Refining a minibinder against a PepSY domain-containing protein

The starting design is a 93-residue helical minibinder, modelled against a PepSY domain-containing protein from an Ignavibacteria bacterium. All structures and effects on binding described here are computed, not measured.

Target sequence: MNSFFATFVVALFLFHQPLNAHLSSGHFLTDSTQSHLTSSSDNEITEAISITSLALEGKIIKAEKKFAKERTFWEVEVISPTGSTVELQVSTEEDKILAIIAEEGPFDYELIVADALKKFSEVRAQAESVSASKVLKWKLVESKSGMQYHFWMFTKGGAAQLKIDAVTGERIMKKSAKKKK

Starting binder: NKEISVEYIKKELKNVKKQFKELKKNKDDDEDDDDYEFMIDTLLLMAKYYLEKFSDNPEEKAKELKKRLKKAKSDEQYMEFLLEALEEFLKSN

The binder's first two helices lie against the target's strands around Trp152 and Phe154 and the loop leading to Ala159. Its third helix meets the target's hydrophobic N-terminal segment. Each step makes a substitution in the reference, the best design so far, which at first is the starting design.

The first step is A62S, at a third-helix alanine that rests against the target's Leu12 and Phe13. The variant is predicted to engage the target about as strongly as the reference. The binder shifts, and serine only grazes the target's Val9 and Leu12, suggesting that the original contact contributes little.

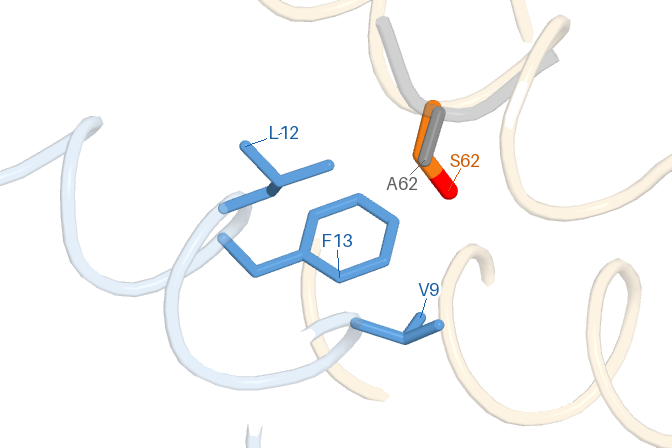
A62S beside the target's Val9, Leu12 and Phe13, with the old side chain gray, the new one orange and target residues blue. In every panel, a dashed line is a polar contact in that particular model; some don't hold up in repeat predictions, and the text doesn't count them.

A62H puts a larger ring in place of the same alanine. In the model, it yields a binder equivalent to the reference. Histidine leans on the target's Phe13 as the binder repositions, so this site seems to have room to adjust. Ala62 stays.

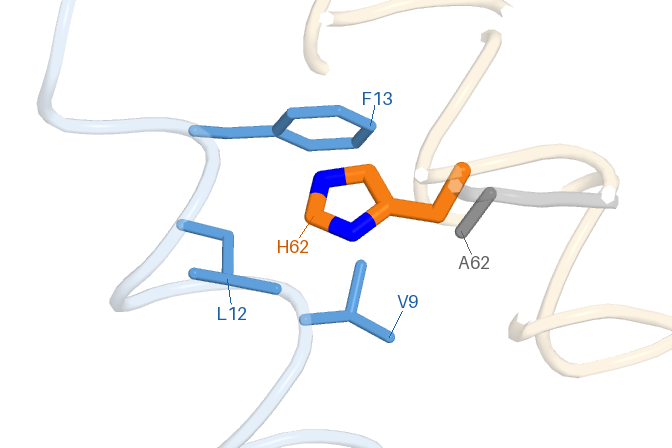
A62H with the target's Val9, Leu12 and Phe13.

I4V shortens a residue in the binder's opening loop that touches the target's Phe154. Predicted binding parallels the reference. Valine reaches the same ring, so the extra carbon appears dispensable, though Ile4 is kept.

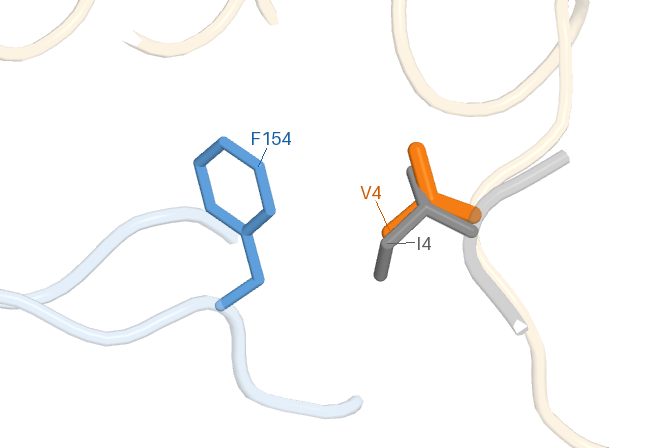
I4V with the target's Phe154.

L45V trims a second-helix leucine that also contacts the target's Phe154. The model expects binding to hold. In an altered pose, valine meets the target's Leu136, Lys137 and Trp152 instead, perhaps trading one nonpolar contact for others. Leu45 remains.

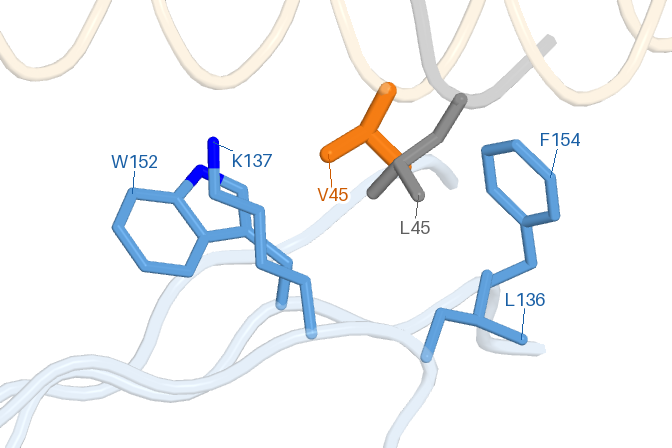
L45V among the target's Leu136, Lys137, Trp152 and Phe154.

E52D shortens a second-helix glutamate lying near the target's similarly charged Glu104. The variant is likely to bind about as well as the reference. Aspartate leaves the two negative charges close together, and it is not adopted.

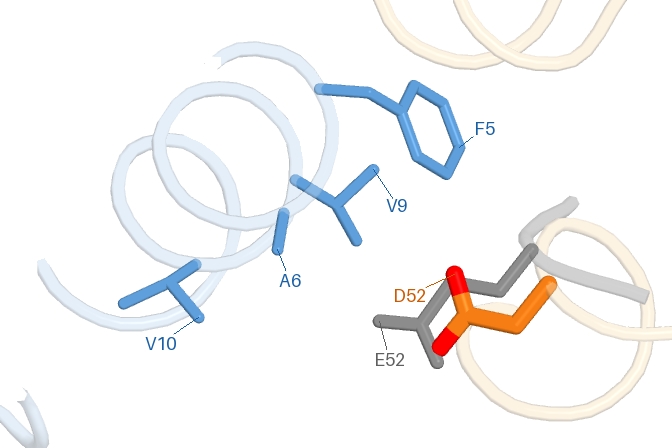
E52D with the target's Phe5, Ala6, Val9 and Val10.

L65F replaces a third-helix leucine that sits against the target's Phe13. Taken on its own, it appears neutral for predicted binding. The new ring finds the target's Leu14, while the binder's Lys63 and Lys66 move against Phe13. These contacts seem interchangeable, and the reference is unchanged.

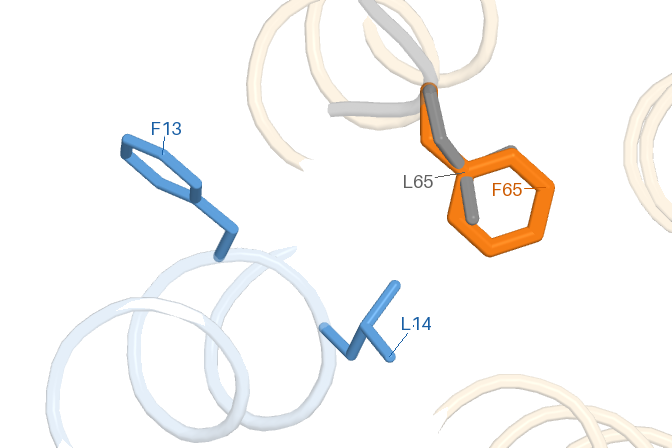
L65F with the target's Phe13 and Leu14.

N15R lengthens a first-helix residue that has no lasting contact with the target. The variant is predicted to engage the target more strongly than the reference. Arginine hydrogen-bonds to the backbone of the target's Ala159, and its reach probably explains the gain. The binder also resettles, with its Lys48 gaining contacts and its Phe38 losing some, so the new bond may not act alone. N15R is carried forward.

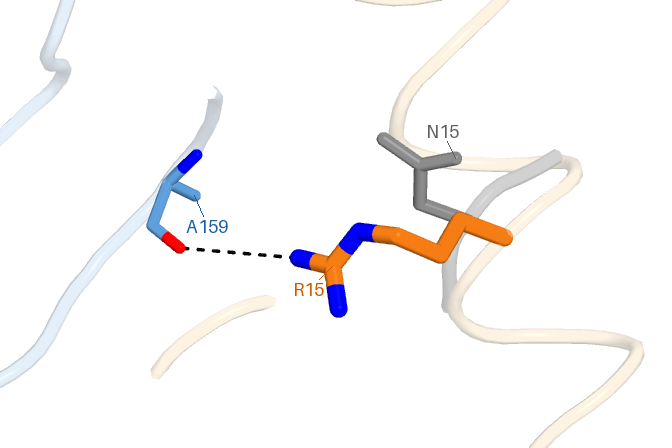
N15R with the target's Ala159.

K48Y replaces a second-helix lysine that forms a salt bridge with the target's Glu104, hydrogen-bonds to the Glu103 backbone and touches Phe15. It yields a far looser binder in the prediction. The model cannot place this variant reliably, so its contacts are unknown. Loss of the positive charge, the bulk of the ring, or both could be responsible. Lys48 stays.

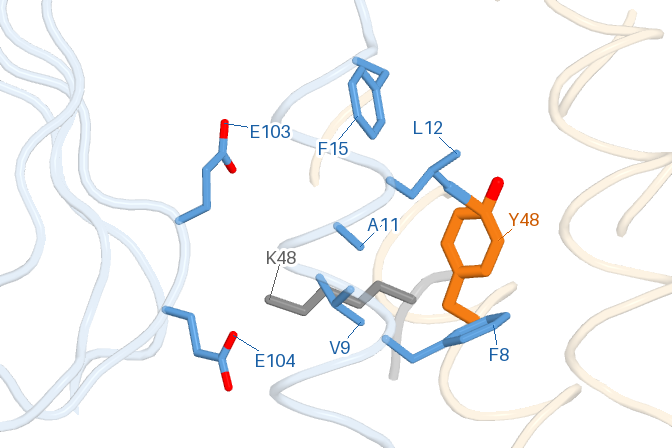
K48Y with the target's Phe8, Val9, Ala11, Leu12, Phe15, Glu103 and Glu104.

L69K puts a charge in place of a binder leucine in the third helix that makes no steady contact with the target. Predicted binding underperforms the reference, and the substitution is dropped. Lysine makes no steady contact either, and the rearrangements around the binder's Phe38 and Lys48 offer no clear explanation. The leucine may help support the binder's own fold.

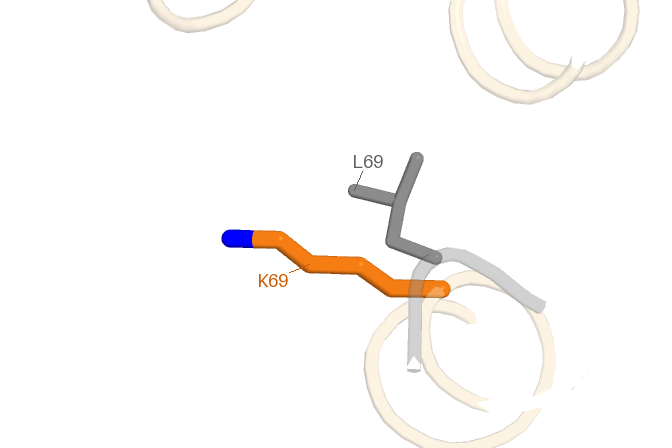
L69K, with the old binder laid onto the new pose and no target residue close enough to draw.

M46L changes a second-helix methionine that lies against the target's Phe154. The model expects binding to rise. Leucine keeps that contact, and as the binder adjusts, its Phe38 regains the target's Ala160 while its Lys48 leaves the target's Phe15. A branched, less flexible side chain may fit the aromatic ring better. M46L joins N15R in the reference.

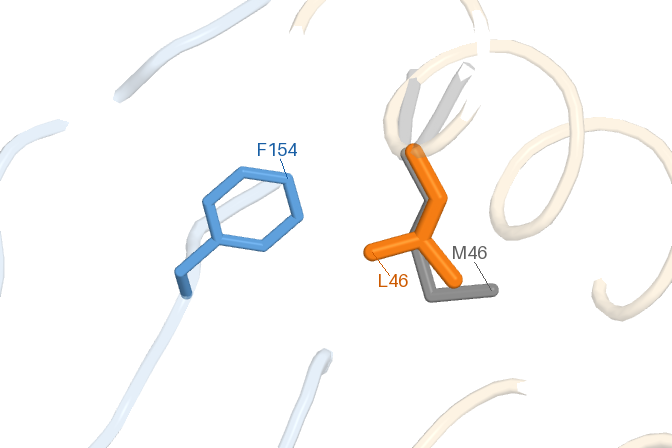
M46L with the target's Phe154.

K63E reverses the charge of a third-helix residue that now has no persistent target contact. The variant is likely to bind about as well as the reference. Glutamate also finds no partner, suggesting that charge matters little here, and Lys63 is retained.

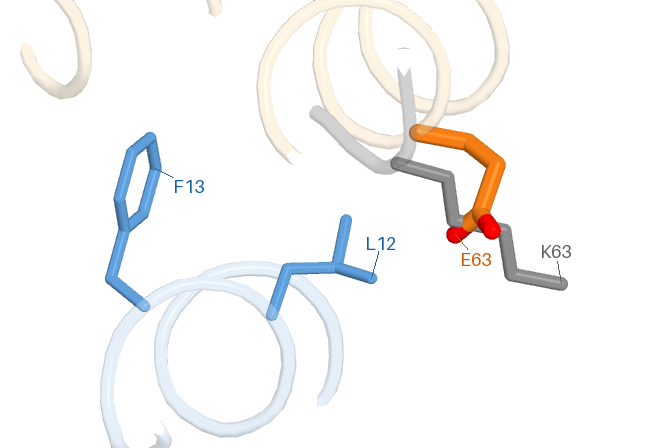
K63E with the target's Leu12 and Phe13.

E52S removes the binder's negative charge beside the target's Glu104. By itself, it appears to leave predicted binding unchanged. Serine makes no stable contact. Since aspartate was also neutral, the nearby like charge probably costs little, and Glu52 stays.

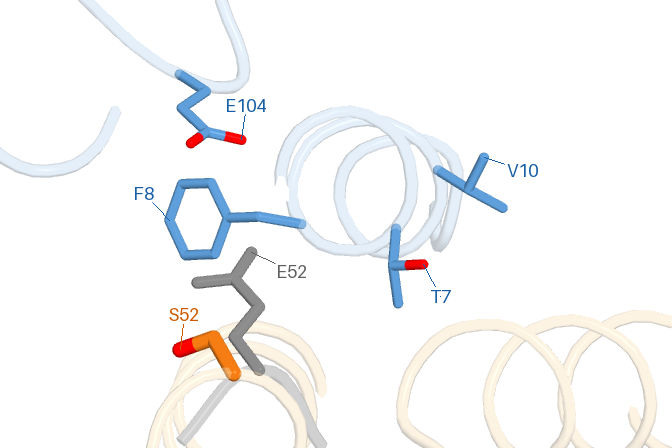
E52S with the target's Thr7, Phe8, Val10 and Glu104.

Y8Q replaces a first-helix tyrosine that lies against the target's Phe154 and Gly158 and hydrogen-bonds to the backbone of Thr155, Gly158 and Ala159. The variant is predicted to engage the target far less strongly than the reference. Glutamine holds none of these contacts, and the binder moves. Although it can form hydrogen bonds, it probably lacks the reach and flat surface to fit this loop. Tyr8 is kept.

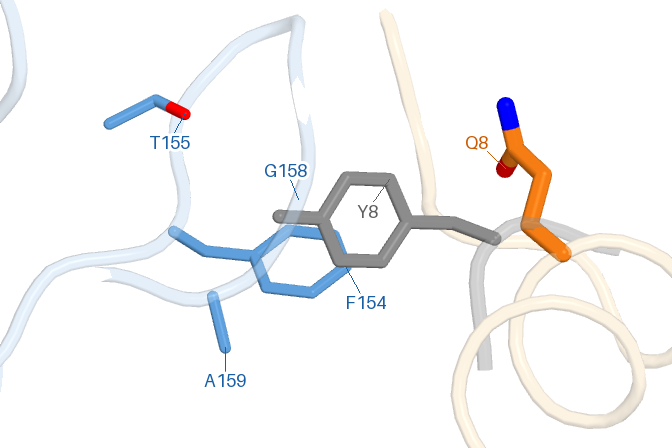
Y8Q with the target's Phe154, Thr155, Gly158 and Ala159.

D41T changes a second-helix aspartate that forms a salt bridge with the target's Lys137 and touches Trp152. In the model, it yields a much tighter binder. Threonine nestles against both residues, and the shifted helix brings the binder's Glu37 onto Trp152 and its Thr42 onto the target's Ala159. A small, uncharged side chain with a methyl group probably suits the tryptophan and the lysine's hydrocarbon stem well enough to outweigh the lost salt bridge. D41T is carried forward.

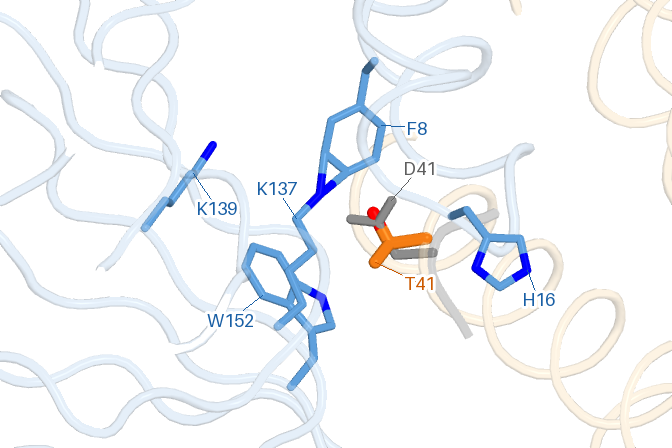
D41T with the target's Phe8, His16, Lys137, Lys139 and Trp152.

K48R substitutes another basic residue for the binder lysine paired with the target's Glu104. Predicted binding parallels the reference. Arginine preserves the salt bridge and adds a hydrogen bond to the target's Glu103 backbone, without evident benefit. Together with K48Y, this suggests that a flexible, positive side chain is what matters. Lys48 remains.

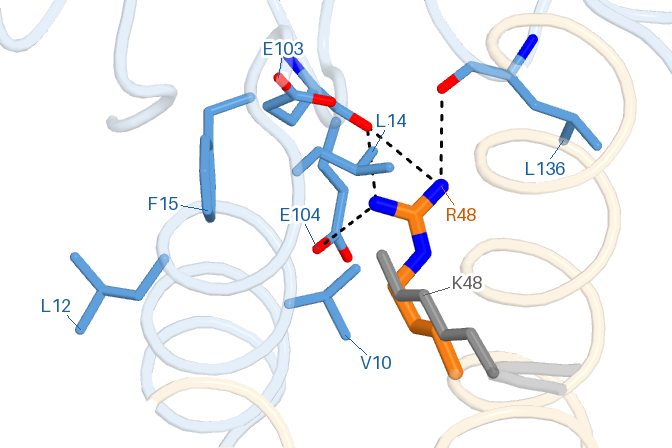
K48R with the target's Val10, Leu12, Leu14, Phe15, Glu103, Glu104 and Leu136.

K24Q neutralizes a first-helix lysine with no regular target contact. The model expects binding to hold. Glutamine likewise stays clear of the target, which probably explains the indifference, and it is not adopted.

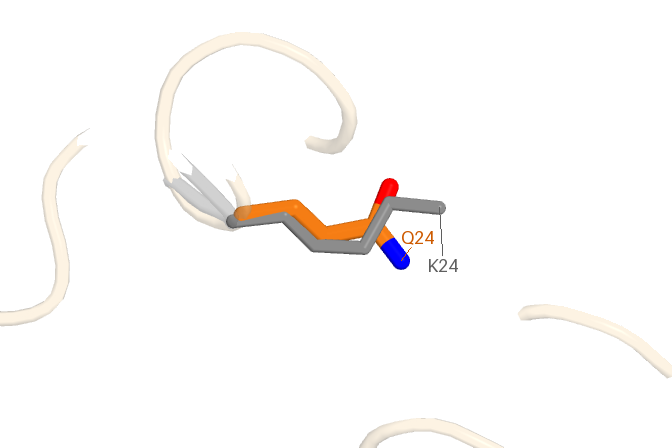
K24Q, with the old binder laid onto the new pose and no target residue close enough to draw.

The best design overall is N15R+D41T+M46L. It is predicted to bind far better than the starting design, and its interface is modelled with confidence.

Final binder: NKEISVEYIKKELKRVKKQFKELKKNKDDDEDDDDYEFMITTLLLLAKYYLEKFSDNPEEKAKELKKRLKKAKSDEQYMEFLLEALEEFLKSN

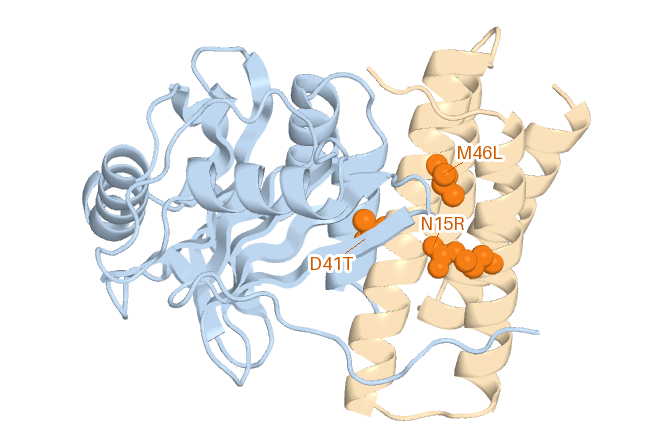
The final complex, with the target pale blue, the binder pale orange and the side chains that differ from the start as orange spheres.

The predictions favor a binder whose first two helices cover the target's Trp152, Phe154 and the loop through Ala159. On the binder, they favor tyrosine at position 8 and arginine at 15 to hydrogen-bond with that loop's backbone. Nonpolar side chains at 4, 45 and 46, along with Tyr49, gather around the target's Phe154, with leucine preferred to methionine at 46. Position 41 does best with small, uncharged threonine against the target's Trp152 and Lys137, while 48 suits lysine or arginine opposite Glu104. The binder's Glu31, Asp34, Asp35 and Glu37 also pair with target lysines, although their contribution is untested.

The predictions argue against glutamine at binder position 8, tyrosine at 48 and lysine at 69, and against keeping aspartate at 41 merely for its salt bridge. They show nothing gained from the changes tried at position 52, or from reworking third-helix contacts with the target's N-terminal segment.